The starting design is a 67-residue minibinder, an N-terminal loop followed by three helices, which lays its first helix against a bacterial GyrI-like small molecule binding domain-containing protein.

Target: MKSEIINMKDVRIIGMSKKIPFKSGAEECPKFWAEYVDRIIRPVIFEKQVPDAFQQAAFANNVGEFGLCTCDLPNHNCMTCGEVNFKGGCTKSFTYVIGGTYKGGDVPEGMELYPIRDGKWLKIHFEGGMKAFQQQYAEFFNNWLPSHPEYRCADNASFMEWYCGIDINSPDYQCGVIMPLAD

Starting design: GFFFTSSHYAIFLNDAFKVAYLLLEDNDEEARRQLERAIESYEEYAEEDPELKEIVDFLKEVLDEVR

Co-folded model of the target and the binder:
Amino acid sequence: MKSEIINMKDVRIIGMSKKIPFKSGAEECPKFWAEYVDRIIRPVIFEKQVPDAFQQAAFANNVGEFGLCTCDLPNHNCMTCGEVNFKGGCTKSFTYVIGGTYKGGDVPEGMELYPIRDGKWLKIHFEGGMKAFQQQYAEFFNNWLPSHPEYRCADNASFMEWYCGIDINSPDYQCGVIMPLAD
Amino acid sequence: GFFFTSSHYAIFLNDAFKVAYLLLEDNDEEARRQLERAIESYEEYAEEDPELKEIVDFLKEVLDEVR
């Protein structure tokens, strides 16, 4: 996997959110994505509809390039919290956002704007096909990040899953994670 | 942790957008080719992954509608 530091300033994510229990995120996040994919493609295919305002905003802003995992707990770092990351014991919820970088235009019913933290972010590029992505995702959290203690996630911050938006069958397909760095 | 596990549907979204865009342009032949290619790519892994199985089933439903 490859890493780089990026700077973000005045960035807003347009999309939709769902409050998801930490302990069931592995089941509920995929369902939320499935609902969104169905909402985008089914009207065109099964009903032959022209794009509605929701679809227009989704296409124009590439809604789906990010999965934003927000920490709703004040003065808390979900990346280092044992309850969140251990034994499935956490009874709290997080807000998960399916979104894209807001480039302008109307914000339709069903979407909102989500500002993200200004400053430095660590961007990790996972390379290879779908199988390699899931393996590198686990490798990042379990081994790579602990072995790079110079990188510390910001408190009360969001973590982003990133999807590059090119053909998944391309050998150049990339996805990854984007983590806000503490000041 | 489960909090940061990506969904195969998020990876699939790129194909879904491409198919939707092609259909909106009345390019049904290319939309069909993209659906067939996506199904082939995901089926290799679907026997061991219930989420990919669901995605493959959905893509096949879409493919039948485009034909």
């Amino acid at each position: 996997m490859k890493s780089e530091i990026i700077n973000m300033k005045d960035v807003r994510i347009i999309g939709m959110s769902k409050k998801i229990p930490f302990k069931s995120g592995a089941e509920e996040c995929p369902k939320f994505w499935a609902e969104y994919v169905d909402r985008i493609i089914r009207p065109v295919i099964f009903e032959k509809q022209v794009p509605d305002a929701f679809q227009q905003a989704a296409f124009a802003n590439n809604v789906g390039e990010f999965g934003l995992c927000t920490c709703d707990l004040p003065n808390h770092n979900c990346m280092t919290c044992g309850e969140v990351n251990f034994k499935g014991g956490c009874t709290k919820s997080f807000t998960y956002v399916i979104g894209g970088t807001y480039k302008g235009g109307d914000v339709p019913e069903g979407m909102e704007l989500y500002p993200i933290r200004d400053g430095k972010w660590l961007k990790i590029h996972f390379e290879g096909g779908m199988k390699a992505f899931q393996q590198q995702y686990a490798e990042f959290f379990n081994n790579w990040l602990p072995s790079h203690p110079e990188y510390r996630c910001a408190d009360n911050a969001s973590f982003m899953e990133w999807y590059c938006g090119i053909d998944i069958n391309s050998p150049d397909y990339q996805c990854g994670v984007i983590m806000p760095l503490a000041d | 942790g489960f909090f940061f596990t990506s969904s195969h549907y998020a990876i699939f979204l790129n194909d879904a957008f491409k198919v939707a865009y092609l259909l909106l342009e009345d390019n049904d032949e290319e939309a069909r080719r993209q659906l067939e290619r996506a199904i082939e790519s995901y089926e290799e892994y679907a026997e061991e992954d219930p989420e990919l199985k669901e995605i493959v089933d959905f893509l096949k439903e879409v493919l039948d509608e485009v034909r």

Along helix 1, binder Tyr9 and Ala10 meet target Trp33, and the following turns cover a hydrophobic stretch that includes target Val37, Ile41 and Ile45. Helix 2 reaches target Lys131 and Ile168, while helix 3 rests on target Phe46. All structures and outcomes here are computed, with each verdict coming from a predicted interface rather than an experiment.

## Ala10 to Trp

Changing binder Ala10 to Trp gives a poorer predicted binder. The alanine, in helix 1, fits against target Trp33 and Tyr163, whereas the tryptophan candidate cannot be placed reliably. An indole probably needs more room than these rings leave.

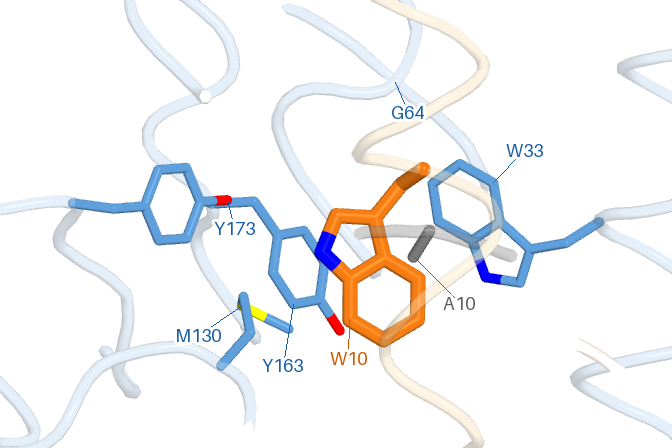
Ala10 to Trp, with the old side chain gray, the new one orange, and target residues including Trp33 and Tyr163 blue. The close-ups each come from a single predicted structure, whose polar contacts are dashed; the text goes by what most predictions agree on, which may be fewer bonds.

## Phe12 to His

Phe12 to His, also in helix 1, makes a poorer predicted binder. The phenyl ring lies on target Val37, and with histidine no dependable pose emerges. A polar imidazole is presumably a worse partner for valine.

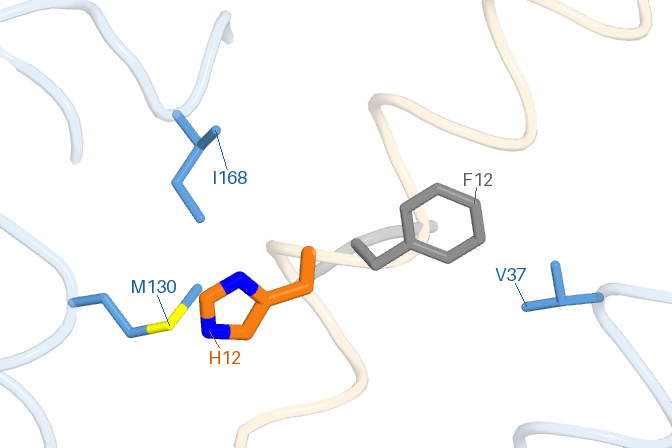
Phe12 to His, overlaid on the earlier design's pose, near target Val37, Met130 and Ile168.

## Val62 to Ala

With Val62 to Ala in helix 3, the candidate is a better predicted binder. Valine touches target Ile45 and Phe46; alanine keeps only Ile45, and binder Ile11 leaves target Ile168. These losses do not explain the gain, though a smaller side chain may let the helix settle more comfortably. This becomes the working design.

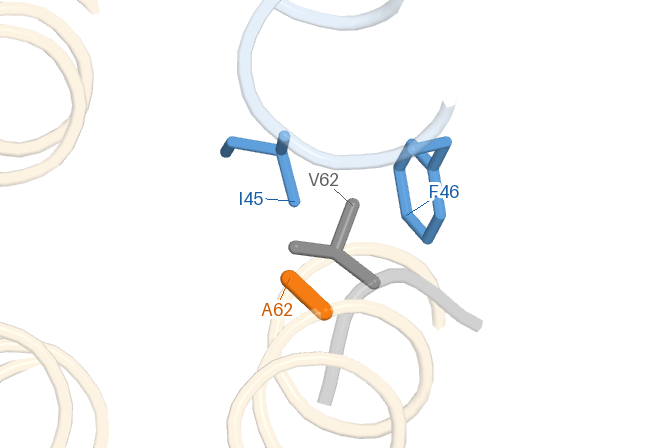
Val62 to Ala beside target Ile45 and Phe46.

## Thr5 to Gly

Thr5 to Gly, in the N-terminal loop, yields a much better predicted binder. Threonine sits against target Cys29, Cys69 and Phe94 and hydrogen-bonds to Tyr137 and Glu161, while glycine only grazes the latter pair.

The packing also changes farther away. Binder Leu13 gains target Ile41 and Gly165, and binder Asn14 gains Cys164, although other contacts go, including that of binder Phe17 with target Ile40. Glycine's small size and flexibility may let helix 1 seat better, outweighing the lost hydrogen bonds. The working design now carries Gly5 and Ala62.

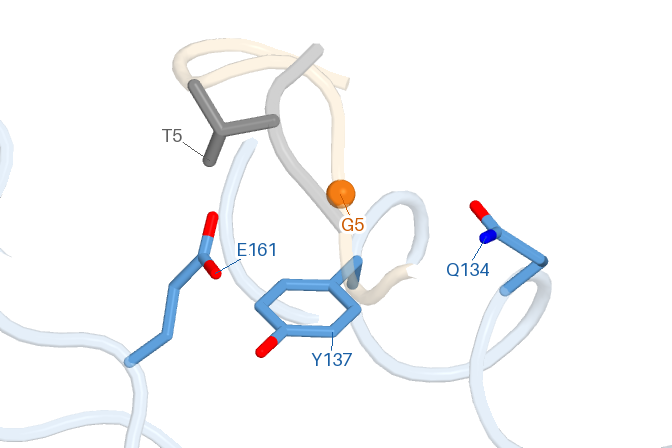
Thr5 to Gly, with the old binder overlaid on the new pose, near target Gln134, Tyr137 and Glu161.

## Phe17 to Met

Substituting Phe17 to Met in helix 1 produces a much poorer predicted binder than the working design. Methionine retains target Ile41, Phe59 and Ile166 but loses Ile168, and binder Asn14 and Lys18 stop hydrogen-bonding to target Ser170. The broad, rigid ring may be what holds this target loop in place.

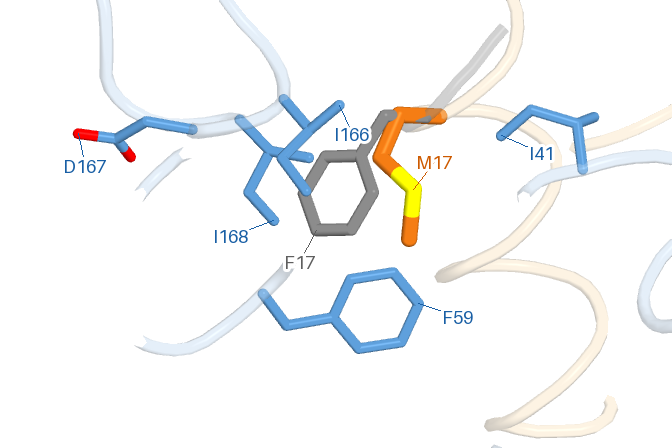
Phe17 to Met among target Ile41, Phe59, Ile166 and Ile168.

## Ser6 to Phe

The loop substitution Ser6 to Phe makes a poorer predicted binder. Serine contacts target Tyr137 and Tyr163; phenylalanine keeps both and adds others, including Phe126 and Phe133. However, binder Ile11 loses target Phe133, and binder Leu13 loses Ile41 and Gly165. Filling this aromatic pocket seems to come at the expense of helix 1.

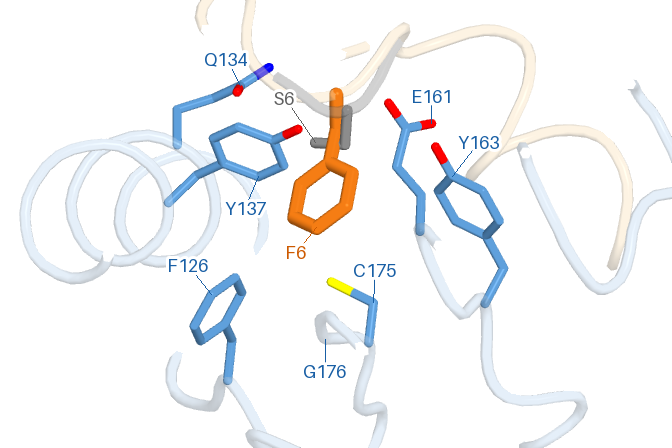
Ser6 to Phe among target Phe126, Tyr137, Glu161 and Tyr163.

## Tyr21 to Arg

Tyr21 to Arg, in helix 1, leaves a far poorer predicted binder. Tyrosine leans on target Ile168, whereas arginine turns to Phe59 and hydrogen-bonds to its backbone. Binder Leu13 and Asn14 also lose contacts with target Gly165, suggesting that the tyrosine helps secure the loop running from there to Ile168.

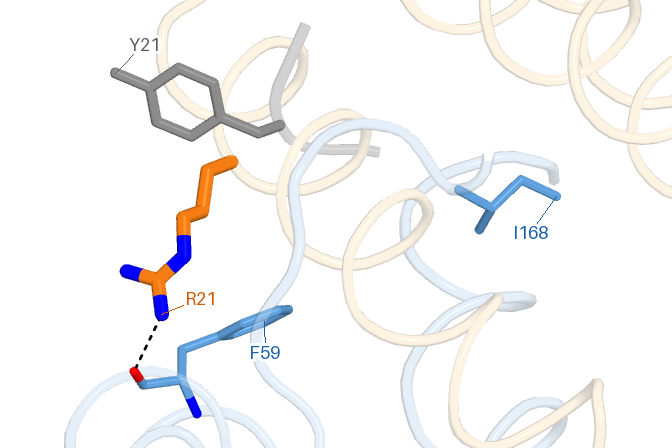
Tyr21 to Arg with target Phe59 and Ile168.

## Ala10 to Val

The candidate with Ala10 to Val is a much poorer predicted binder. Valine still meets target Trp33 and Tyr163, but the binder moves, separating its Ile11 from Tyr163 and its Leu13 from target Gly165 and Ile166. Taken with the tryptophan result, this suggests little room beyond a methyl group.

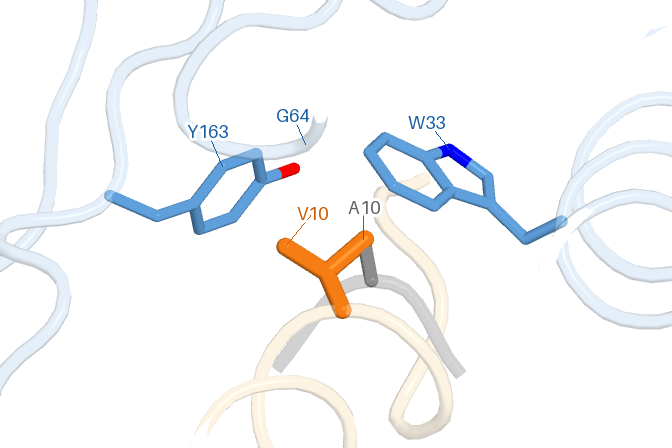
Ala10 to Val beside target Trp33, Gly64 and Tyr163.

## Lys18 to His

Changing Lys18 to His in helix 1 gives a far poorer predicted binder. Lysine runs along target Ile168, hydrogen-bonds to the Ser170 backbone and forms a salt bridge with Asp172. Histidine makes no consistent target contact, probably because it is shorter and mostly uncharged.

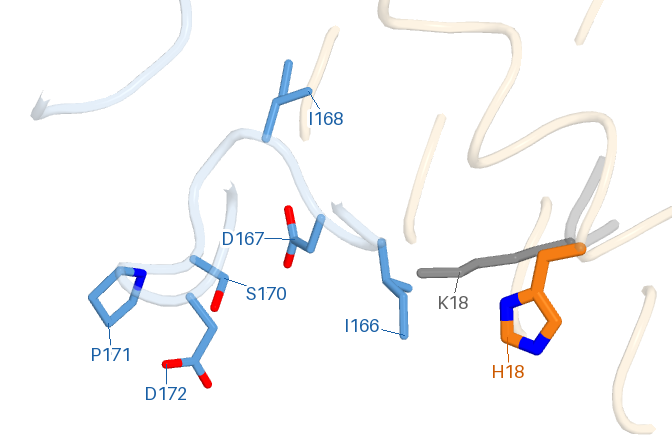
Lys18 to His near target Ile168, Ser170 and Asp172.

## Glu65 to Ala

In helix 3, Glu65 to Ala results in a much poorer predicted binder. Either residue touches target Phe46, so the local contacts offer no explanation. Binder Asn14 does lose its hydrogen bonds to target Gly165 and Ser170, which hints at an indirect effect on how the bundle sits.

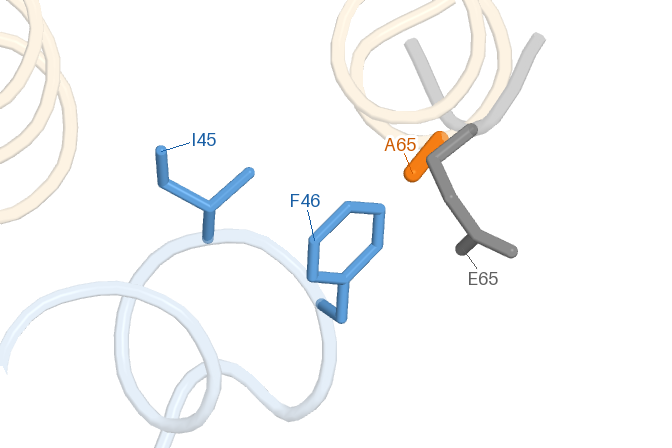
Glu65 to Ala beside target Ile45 and Phe46.

## His8 to Phe

His8 to Phe, at the start of helix 1, is a poorer predicted binder. Phenylalanine keeps histidine's contact with target Met130 and adds Gln134. Meanwhile binder Leu13 parts from target Gly165, and binder Phe17 from Ile168, losses that may outweigh the local gain.

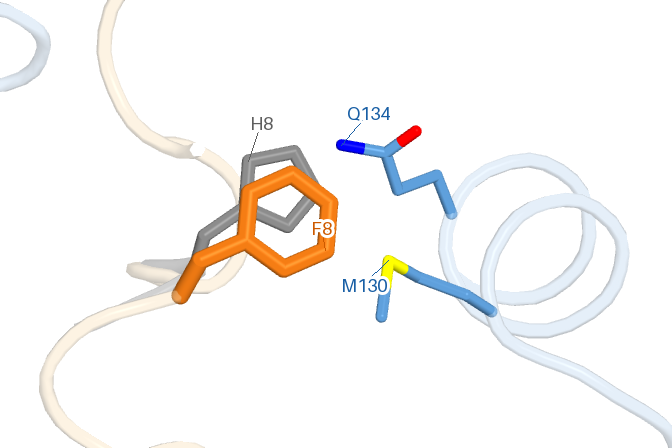
His8 to Phe with target Met130 and Gln134.

## Arg37 to Tyr

With Arg37 to Tyr in helix 2, the design becomes a much poorer predicted binder. The salt bridge to target Asp172 disappears, and tyrosine finds no lasting partner on the target. Binder Asn14 and Lys18 also lose their hydrogen bonds to target Ser170, so the arginine's charge plausibly steadies this whole polar network.

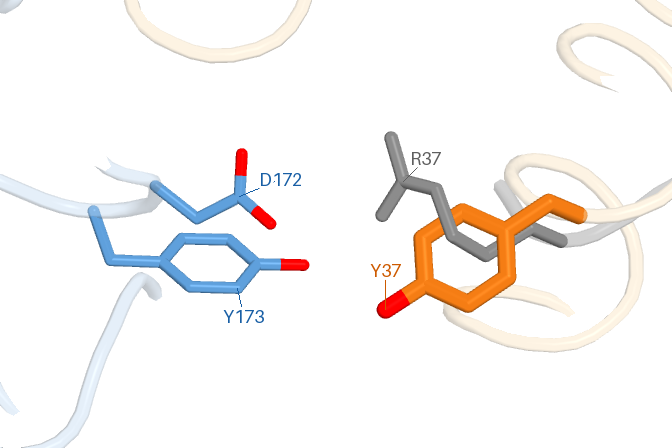
Arg37 to Tyr near target Asp172 and Tyr173.

## Tyr9 to Ala

Trimming Tyr9 to Ala in helix 1 makes a far poorer predicted binder. Tyrosine covers target Trp33 and Ala34, and without it the binder's placement is uncertain. A methyl group likely cannot replace that broad aromatic surface.

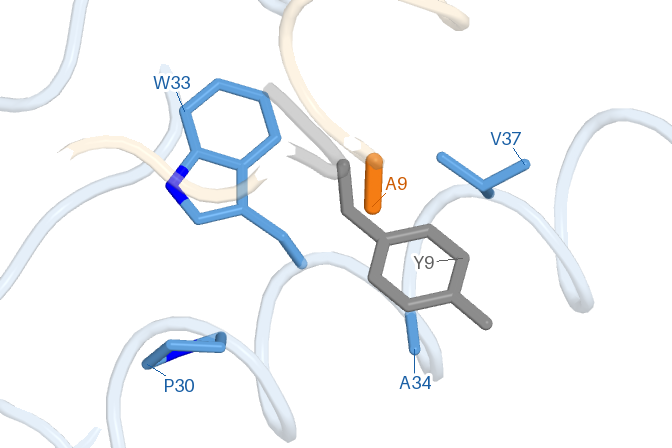
Tyr9 to Ala near target Pro30, Trp33, Ala34 and Val37.

## Phe4 to Tyr

Phe4 to Tyr, in the binder's loop, gives a much poorer predicted binder. Phenylalanine nestles against target Gly25, Ala26 and Phe94, of which tyrosine keeps only Ala26. The added hydroxyl may be too bulky or too polar for this niche.

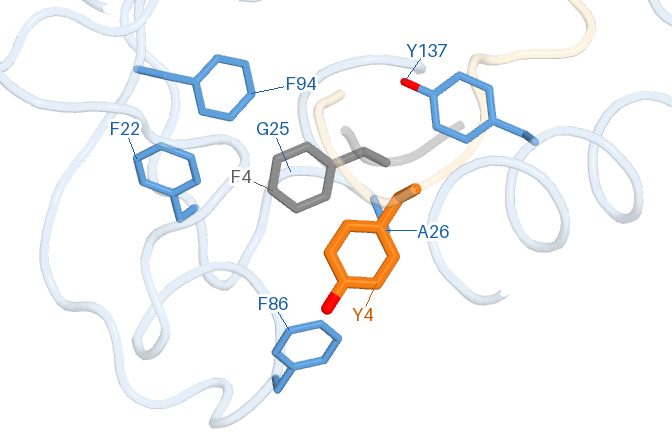
Phe4 to Tyr among target Gly25, Ala26 and Phe94.

## Ala62 to Ser

Taking Ala62 to Ser produces a far poorer predicted binder. In the working design this helix 3 alanine now rests on target Phe46; the serine candidate has no trustworthy pose. Since alanine also outperforms valine, the position seems to favor something both small and nonpolar, though alanine's helix-forming tendency could contribute.

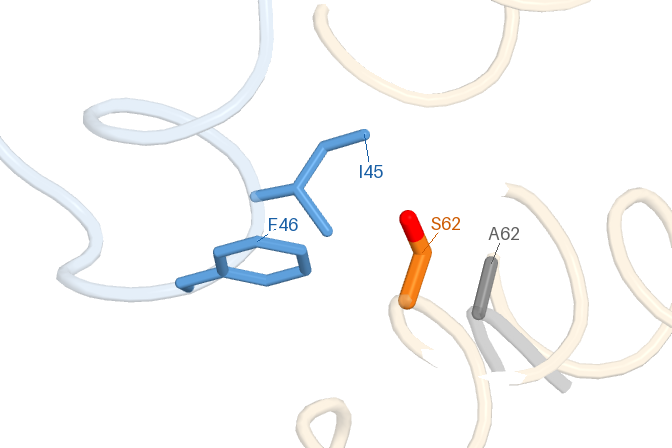
Ala62 to Ser beside target Ile45 and Phe46.

## Phe17 to Lys

The Phe17 to Lys candidate is a much poorer predicted binder. Lysine keeps target Phe59 and hydrogen-bonds to Asn62, but gives up Ile41, Ile166 and Ile168. As with methionine, a flexible chain appears unable to span this hydrophobic site as the ring does, and the charge probably adds a cost.

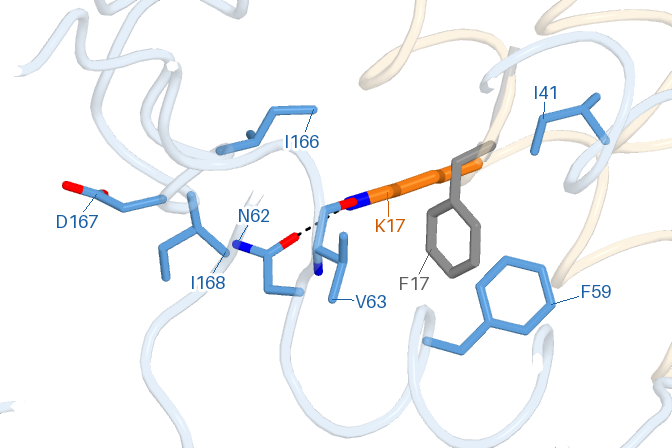
Phe17 to Lys among target Ile41, Phe59, Asn62, Ile166 and Ile168.

## Phe3 to His

In the N-terminal loop, Phe3 to His leaves a far poorer predicted binder. Phenylalanine contacts target Cys69, Cys78 and Phe141, while histidine holds only Phe141. These sulfur-bearing and aromatic neighbors likely prefer the larger, nonpolar ring.

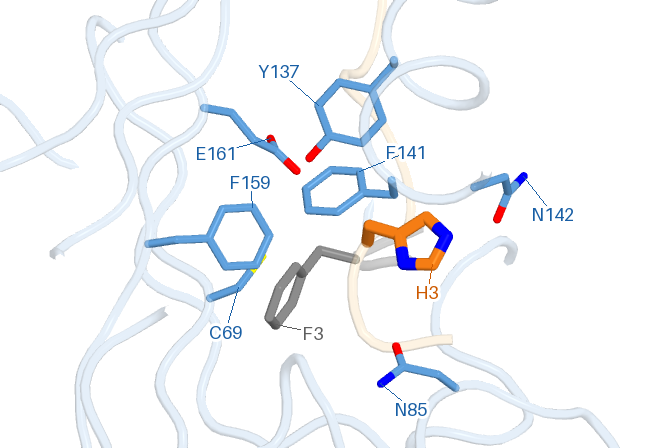
Phe3 to His near target Cys69, Tyr137 and Phe141.

## Tyr42 to Ile

Tyr42 to Ile, in helix 2, yields a much poorer predicted binder. Tyrosine bridges target Met130 and Tyr173, but isoleucine reaches only Met130. The binder repositions, and its Leu13 loses target Ile41, Gly165 and Ile166, suggesting that the ring's reach helps set the bundle's orientation.

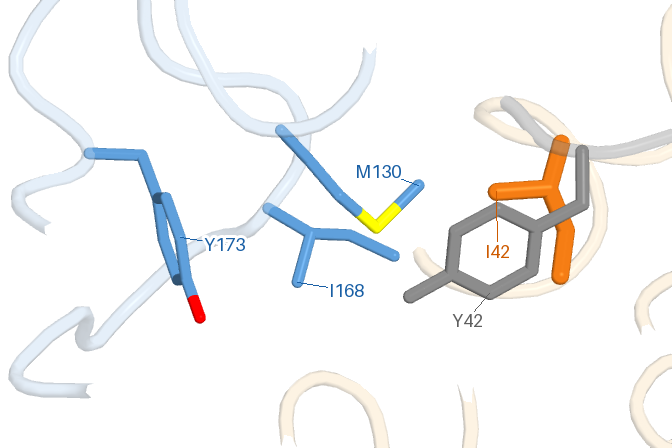
Tyr42 to Ile with target Met130, Ile168 and Tyr173.

## What the predictions favor

The best design carries Thr5 to Gly and Val62 to Ala. It is a much better predicted binder than the start, with a confidently modelled interface.

Final design: GFFFGSSHYAIFLNDAFKVAYLLLEDNDEEARRQLERAIESYEEYAEEDPELKEIVDFLKEALDEVR

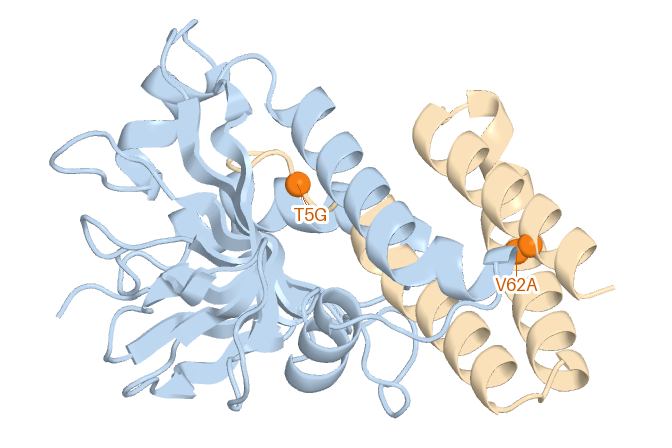
The final complex, with the target pale blue, the binder pale orange, and the substitutions Thr5 to Gly and Val62 to Ala as orange spheres.

The predictions favor aromatic side chains at the binder's anchors: Phe3 and Phe4 in the loop, Tyr9 on target Trp33, Phe12 on Val37, Phe17 among Ile41, Phe59, Ile166 and Ile168, Tyr21 on Ile168, and Tyr42 across Met130 and Tyr173. They favor small residues where close approach seems to matter, with glycine at binder position 5 and alanine at 10 and 62. Glutamate is preferred to alanine at 65, for unclear reasons.

The target loop from Cys164 to Tyr173 appears central. Binder Leu13 supplies it with hydrophobic packing and Asn14 with hydrogen bonds, although neither is substituted here, while the long, positive Lys18 and Arg37 pair with target Asp172. Many poorer candidates loosen this grip, even from a distance.

The changes to avoid are added bulk at binder position 10, polar groups at the hydrophobic contacts, and loss of positive charge beside target Asp172. Extra local contacts, as phenylalanine makes at binder position 6 or 8, bring no predicted benefit when helix 1 loses packing elsewhere.